# Fitting an antibody Fv to the strands and loops of NrfJ

The site on NrfJ, a protein from unclassified Nitrosomonadales, posed a mixed chemical problem. Aliphatic and aromatic side chains lay among hydroxyls, charged groups and accessible backbone. A binder had to cover the greasy surface while offering hydrogen bonds to the polar groups it took out of water.

Target sequence: MASTAVAAPQTNAADTAKPAVVLPAGHVPITAAPAAIQLTRKGKVLDVVDSPAYTYLQVTGDKAPVWLAAYKTDIAKGTVINYSDGVAMSNFHSKSLNRTFDTLIFVDRIEAEKK

Starting Fv: VH: QVQLQESGPGLVKPSETLSLTCTVSGGSISTNNYVLGWIRQPPGKGLEWIGSISHNGYTSYNPSLKSRVTISVDTSKNQFSLKMNSMTAADTAVYYCARGQLPQFDDYPEEVSVVFEYWGQGTLVTVSS VL: QSALTQPPSVSGAPGQRVAISCTGSSANIGPGSPVHWYQQLPRTAPKLLIYGNSKRPSGVPDRFSGSQSGTSASLVITGLQPEDEADYFCQSMRIMFLRIVFGTGTKVTVL

Folding the sequences together gives this model.
């Protein structure tokens, strides 16, 4: 049988059942987005698709619409938003939507532009 | 097989700028889903992430170093580089470059994270007068 | 930014089981933030050992296993071998802001 190791001055990590099903970190509001983030991009929201992890937003772009993933938000179709740069992924599959995005940008921050 | 190799000076004077280059052979740095990173390790100490650049040019830096660091890519040479200004003795470390990928994971819906699959051998940079 | 907390060292005799904890906060370990583990043999570069909390790349023996619960992760080595004497580092990330954080490192000593 496997031998038990002796590890001075530490304890084993607590072995507990997960206290509750918790959505991935992308589903928890960020309480302090850096105020210095530059929202250098702008677009009009053409489509909004909610999921457990993210809100996916299709926005107008320079040459073609682009898909963004953002922390959960209530921004509606037709809204003009300003948004940050972010990591792009190719062929991102959303299991919850059973849908693959050819290109998806995980933006750090978005804001609705005030009229 | 993919190999990464750091190059640059092994000795830097205080207040000067460190400039390192990572050359990637046997694989691309410009293919989608790659993240290119710089990580350092002071002698006898742990790993500290310096910064990374994604395949689409998005850069992110360790907040404690952000004001001094620039990472860039030269796809024509299959290289990426680190510049770090205002070096001090505390910056003496082995500097690693690494190529990571952004796999998706099934444990939670739509989980994504960077996994550094390939590392250079590391280069010691000493900051001394 | 703060490192993930690991014990500085653990030890065991050949054949024993050792466990290494990696403790973060909800900002860097938790749902949607999987943990990866790297082995660093003496005087070598780190090598990927476990990714996505529990997955082993090809070539990593099955005596290495990983798990994550709450804001902590664990690496377990069963059947400890002399060649497992190394430093082990955990790593996490958030895709928004591309924030990468390493653990403080744990030296495993085989007695």

Every structure and binding outcome here came from computation, not experiment. H: and L: mark the binder's heavy and light chains, each numbered sequentially rather than by an antibody scheme, and residues without a prefix belong to NrfJ. Each mutant was made from, and compared with, the best design so far, called the template.

In the starting model, CDR-H1 met Ser90 and CDR-H2 lay along Asp85 to Ala88. CDR-H3 reached Met89, Phe92 and the hydroxyls of Tyr56, Ser94 and Ser96, while CDR-L3 covered Tyr54, Tyr71, Val87 and Phe106.

## H:glutamate 110 to aspartate and L:serine 33 to alanine

Introducing these replacements raised the predicted affinity for NrfJ. H:Glu110 had hydrogen-bonded to Tyr56, Ser94 and Ser96. H:Asp110 kept those bonds and added others to the backbone of Lys95 and Ser96, while giving up contact with Ala53 and Phe92. The pose shifted, bringing H:Asn33 against Met89.

A side chain shorter by one methylene may have fitted this polar corner more easily. L:33 had no stable target contact in either form, but its contribution was not separated. Both replacements entered the template.

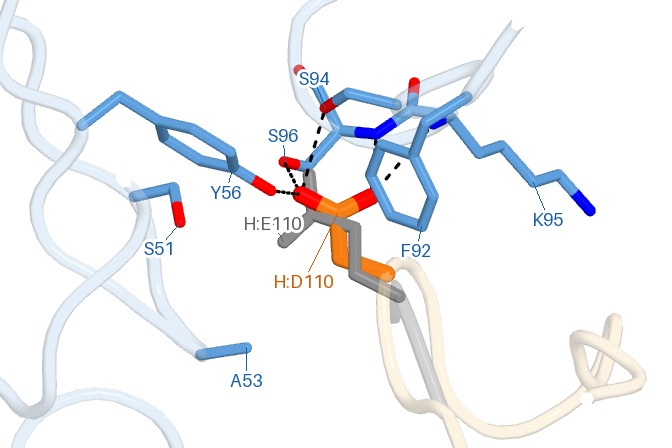
H:glutamate 110 to aspartate is shown near Tyr56, Ser94, Lys95 and Ser96, with the old side chain gray, the new one orange and target residues blue. In every panel, a dashed line is a polar contact in that particular model; only those that persist from model to model count as bonds in the text.

## H:glutamine 104 to asparagine and H:aspartate 110 to glutamate

When this pair was introduced, the computed verdict was impaired binding. H:Asn104 kept the glutamine's hydrogen bond to the His93 backbone but left Phe92. In a different pose, the restored glutamate bonded to Ser51, Ser94 and Ser96, without the aspartate's links to Tyr56 and the loop backbone. This was consistent with a preference for a short residue at H:110, though either replacement could have contributed. Neither was kept.

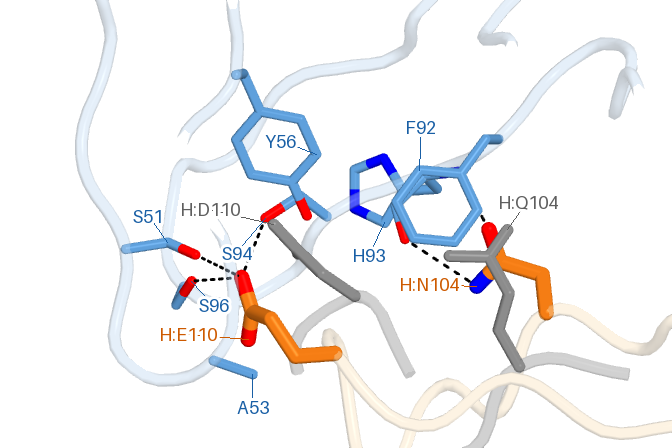
H:aspartate 110 to glutamate and H:glutamine 104 to asparagine appear with Ser51, Phe92, His93 and Ser96, the old binder laid onto the new pose.

## H:tyrosine 58 to tryptophan

This mutant was modelled as a looser binder than the template. The tyrosine had rested against Asp85, Gly86 and Val87 and hydrogen-bonded to Asp108. Tryptophan covered the same stretch without that bond, and the shifted pose brought H:Glu111 onto Ala53. Since the replacement came alone, aromatic character evidently was not sufficient, and the missing hydroxyl or bulkier ring probably explained the cost. Tyrosine stayed.

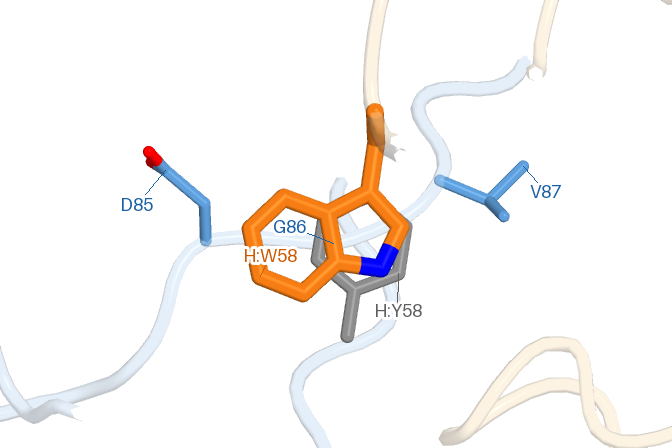
H:tyrosine 58 to tryptophan is drawn beside Asp85, Gly86 and Val87, with the old binder overlaid on the new pose.

## H:tyrosine 58 to aspartate and H:proline 109 to isoleucine

Making these replacements lowered the predicted affinity sharply. H:Asp58 held none of the tyrosine's contacts, and the Fv adopted a different pose. H:109 remained peripheral, grazing Ala53, Lys95 and Ser96 as proline and Pro52, Ala53 and Ser96 as isoleucine.

Exchanging a broad ring for a carboxylate near Asp85 and Asp108 plausibly combined lost packing with charge repulsion. Removing proline might also have loosened CDR-H3. The mutant was discarded.

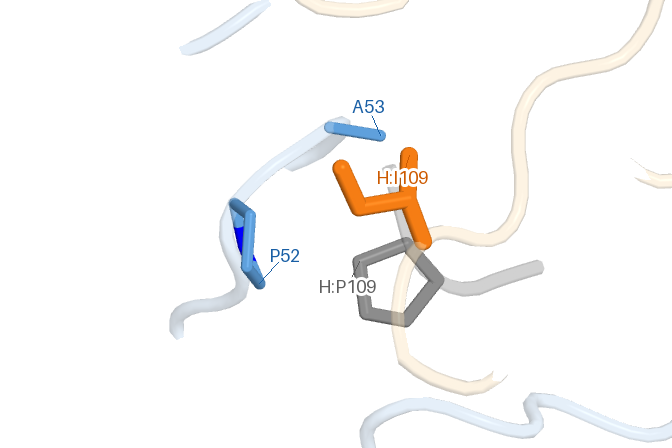
H:proline 109 to isoleucine is shown by Pro52 and Ala53, with the old binder superposed on the new pose.

## H:aspartate 106 to threonine and L:phenylalanine 97 to tryptophan

With these replacements, the verdict for predicted binding was essentially no change. L:Phe97 had bonded to Asp108 through its own backbone, whereas tryptophan leaned against Ile37 and Asp108. H:Thr106 lost the aspartate's faint contact with Lys95. As the pose shifted, H:Lys66 met Ala35 and H:Tyr108 met Ala53. The added packing may merely have offset the lost polar contacts, and the template stood.

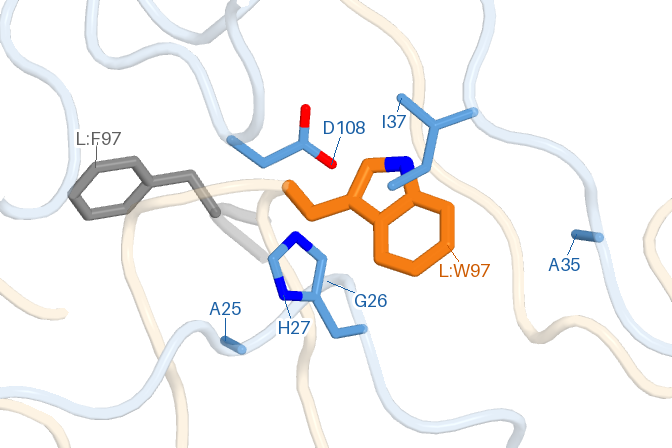
L:phenylalanine 97 to tryptophan appears near Ala35, Ile37 and Asp108, the old binder laid onto the new pose.

## L:phenylalanine 97 to glutamine

The resulting mutant was a tighter predicted binder than the template. Where phenylalanine had offered a backbone bond to Asp108, glutamine lay against that residue and hydrogen-bonded to both it and Tyr71. The pose shifted, adding a bond from the H:Asp110 backbone to Tyr54 and contact between L:Met96 and Val107.

An amide can both donate and accept hydrogen bonds, which probably suited a carboxylate and a phenol better than either aromatic side chain had. This replacement, tested alone, was carried forward.

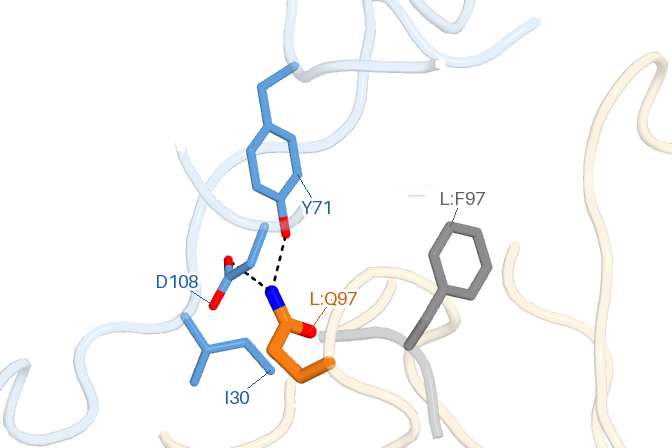
L:phenylalanine 97 to glutamine is shown with Ile30, Tyr71 and Asp108, the old binder overlaid on the new pose.

## L:arginine 94 to serine and L:isoleucine 95 to leucine

Introducing this CDR-L3 pair lowered the computed affinity. L:Leu95 covered Val87 and Phe106 as isoleucine had, and L:94 exchanged glancing contacts with His27 and Val28 for equally light ones with Ile30 and Tyr71. Elsewhere, the shifted pose parted H:Val112 from Phe106 and broke the bond between L:Gln97 and Tyr71. Leucine's different branching may have disturbed neighbouring packing, but the serine could not be excluded as the cause. Both were dropped.

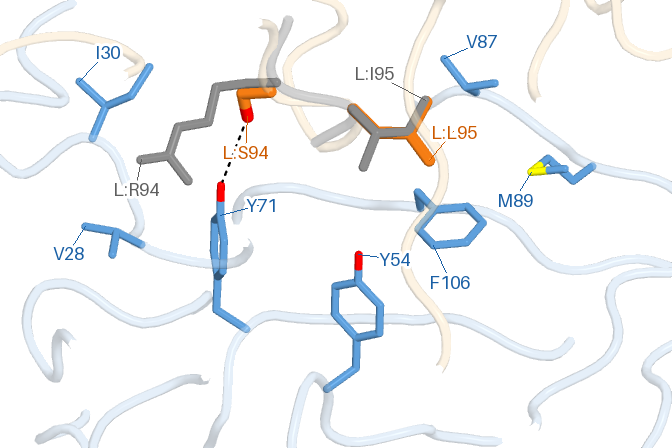
L:isoleucine 95 to leucine and L:arginine 94 to serine are drawn among Ile30, Tyr71, Val87 and Phe106.

## H:asparagine 56 to serine and L:proline 31 to alanine

Once these replacements were made, the prediction was weaker binding. H:Asn56 had bonded to the backbone of Gly86 and Ala88 while resting against Val87 and Ala88. In a different pose, serine retained only the Ala88 interactions, suggesting that its short hydroxyl could not span the backbone as the amide had. L:31 made no lasting contact before or after. The template was unchanged.

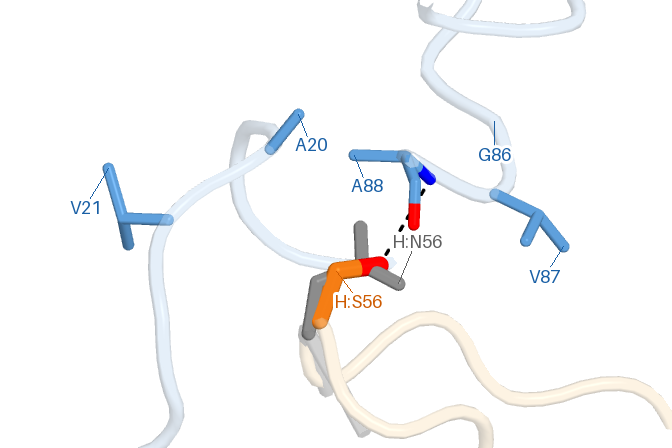
H:asparagine 56 to serine appears beside Gly86, Val87 and Ala88, with the old binder superposed on the new pose.

## H:tyrosine 58 to alanine and L:arginine 94 to leucine

This combination was modelled as a far looser binder than the template. Tyrosine had covered Asp85, Gly86 and Val87, but alanine only brushed Asp85 and Gly86. With the pose shifted, H:Asn56 also lost its packing against Val87 and Ala88 and its bond to the Ala88 backbone. L:94 stayed marginal, moving from His27 and Val28 to Tyr71.

The ring therefore seemed to help seat the neighbouring part of CDR-H2, although alanine was not tested alone. Neither replacement was retained.

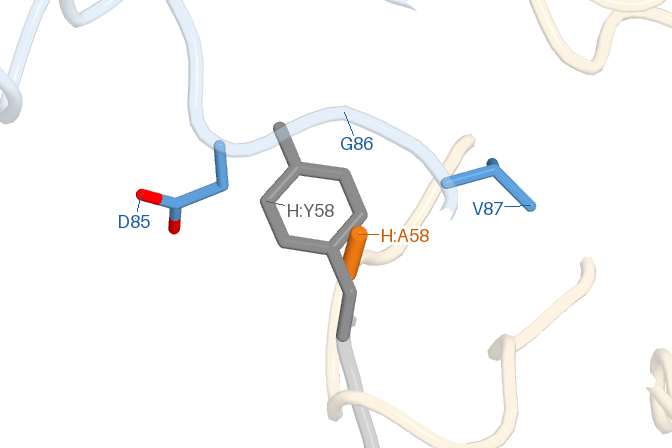
H:tyrosine 58 to alanine is shown against Asp85, Gly86 and Val87.

## H:proline 103 to valine and H:glutamine 104 to asparagine

Putting these replacements into CDR-H3 raised the predicted affinity. Valine lightly touched Met89, where proline had made no stable contact, and asparagine preserved the glutamine's contacts with Phe92 and the His93 backbone. More changed elsewhere as the pose shifted. H:Asn32 gained packing and a hydrogen bond with Ser90, and H:His55 settled against Ala88. Lost were the H:Asp106 salt bridge to Lys95, the L:Gln97 bond to Tyr71 and the L:Leu98 contact with Val87.

The altered loop may have let the heavy chain sit better along the strand. Asparagine had earlier appeared in an unfavourable pair, and neither replacement could be credited alone. Both joined the template.

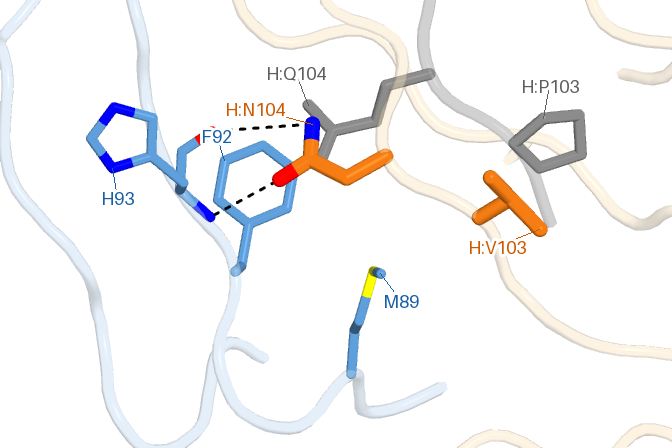
H:glutamine 104 to asparagine and H:proline 103 to valine are drawn with Met89, Phe92 and His93.

## L:asparagine 28 to aspartate and L:proline 31 to alanine

When this CDR-L1 pair was introduced, computed binding stayed about the same. Neither position held the target steadily before or after, which probably explained the indifference, although a shift in pose cost H:His55 its packing against Ala88. The pair was not adopted.

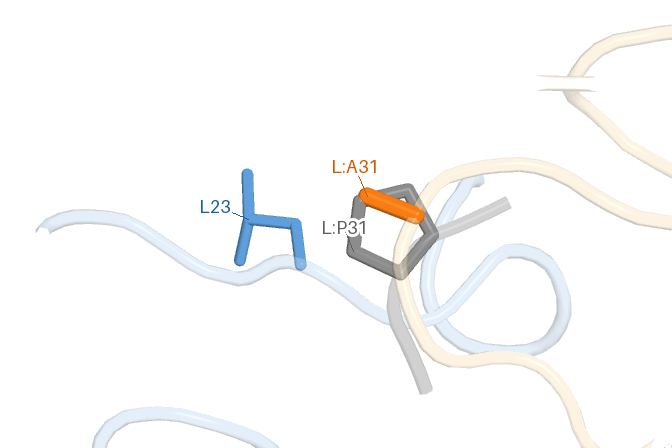
L:proline 31 to alanine is shown with Leu23, the old binder laid onto the new pose.

## H:asparagine 104 to arginine and L:proline 31 to leucine

This mutant came out as a looser predicted binder than the template. Arginine kept the contacts with Phe92 and the His93 backbone, and leucine reached Leu23 from a previously unengaged position. In the shifted pose H:Asp110 gained Phe92 but lost its bond to the Ser96 backbone, H:Pro109 left Ser96, and H:Asn32 lost its bond to Ser90. Accommodating the larger side chains may have unsettled the overall fit, but no single contact clearly accounted for the result. Both were rejected.

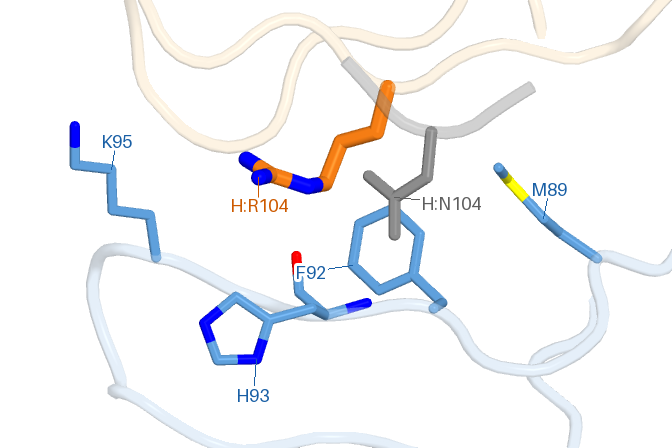
H:asparagine 104 to arginine appears beside Met89, Phe92, His93 and Lys95.

## H:glutamate 111 to serine and L:proline 31 to alanine

Introducing these replacements left the modelled affinity roughly where it was. H:111 traded slight contacts with Ala53 and Tyr54 for a slight one with Phe92, and L:Ala31 just reached Ala8, where proline had lacked a steady partner. Both positions appeared peripheral, though the mutant took a different pose. The template was kept.

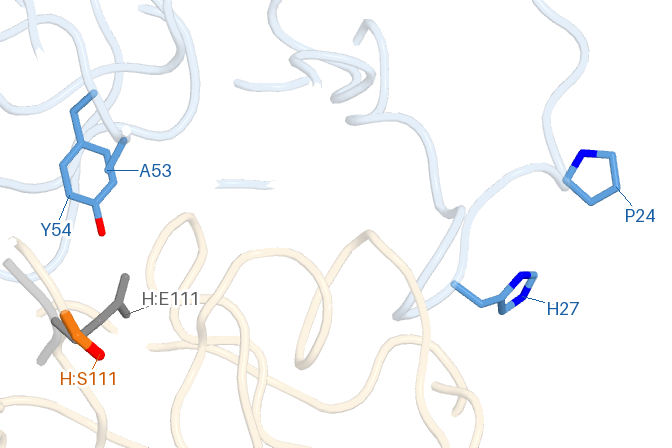
H:glutamate 111 to serine is drawn with Pro24, His27, Ala53 and Tyr54.

## H:aspartate 110 to serine and L:arginine 94 to glutamine

With this pair in place, the predicted verdict was no appreciable change in binding. Serine gave up the aspartate's whole hydrogen-bond network and only skimmed Tyr54 and Phe92. L:Gln94 lost the arginine's faint contact with Tyr71, and H:Pro109 left Ser96 as the pose shifted.

The contacts did not explain this outcome. One possibility was that the aspartate's bonds largely repaid the cost of removing its charge from water, so that shortness mattered more than the network. The glutamine might also have compensated. Neither was carried forward.

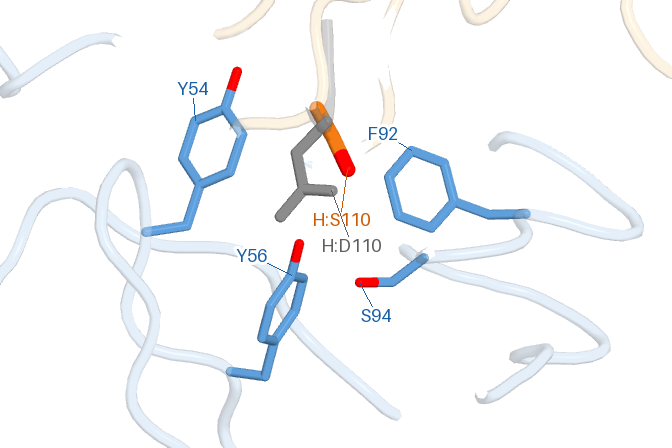
H:aspartate 110 to serine is shown among Tyr54, Tyr56, Phe92 and Ser94, with the old binder overlaid on the new pose.

## L:serine 26 to threonine and L:alanine 27 to isoleucine

The mutant was predicted to bind about as tightly as the template. Neither original residue had a stable target contact. After a shift in pose, threonine still had none and isoleucine only grazed Ile30, so the added bulk probably lay too far out to matter. The template remained.

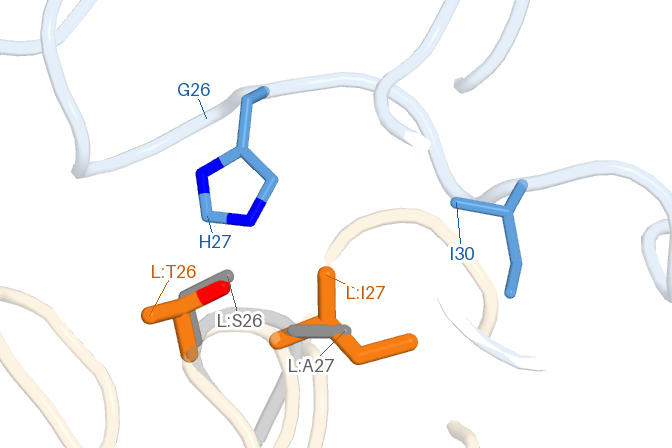
L:alanine 27 to isoleucine and L:serine 26 to threonine appear near Gly26, His27 and Ile30.

## The resulting Fv

The best design combined H:proline 103 to valine, H:glutamine 104 to asparagine, H:glutamate 110 to aspartate, L:serine 33 to alanine and L:phenylalanine 97 to glutamine. Its predicted binding was far better than that of the starting Fv, and its interface was modelled with confidence.

Final Fv: VH: QVQLQESGPGLVKPSETLSLTCTVSGGSISTNNYVLGWIRQPPGKGLEWIGSISHNGYTSYNPSLKSRVTISVDTSKNQFSLKMNSMTAADTAVYYCARGQLVNFDDYPDEVSVVFEYWGQGTLVTVSS VL: QSALTQPPSVSGAPGQRVAISCTGSSANIGPGAPVHWYQQLPRTAPKLLIYGNSKRPSGVPDRFSGSQSGTSASLVITGLQPEDEADYFCQSMRIMQLRIVFGTGTKVTVL

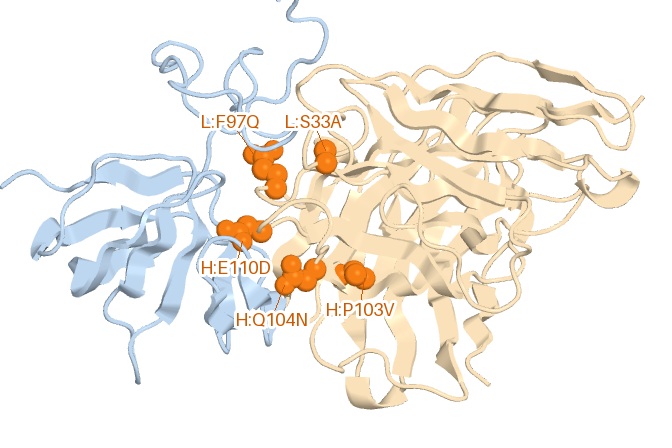
The whole final complex is shown with NrfJ pale blue, the binder pale orange and the side chains that differ from the start as orange spheres.

## What NrfJ asked of a binder

The predictions favoured polar side chains along the target backbone from Gly86 to His93, supplied by H:Asn33, H:His55, H:Asn56 and H:Asn104, with H:Asn32 bonding to Ser90. Beside them, they preferred tyrosine at H:58 over Asp85 to Val87, where its packing persisted after its Asp108 bond had gone. Nonpolar H:Leu102, H:Val112, L:Ile95 and L:Met96 together covered Tyr54, Tyr71, Val87, Met89 and Phe106.

The clearest single predicted gain came from glutamine at L:97, facing Asp108. H:Val103 and H:Asn104 were favoured as a pair. H:110 appeared to want a short polar residue: aspartate was retained, although a serine-bearing mutant matched it.

The predictions argued most strongly against small or acidic residues at H:58, and also against tryptophan there. With less certainty, because each came with a second replacement, they disfavoured serine at H:56, arginine at H:104, glutamate at H:110 and leucine at L:95. Mutants altering L:26, L:27, L:28, L:31 or H:111, at or beyond the rim of the interface, offered no predicted gain.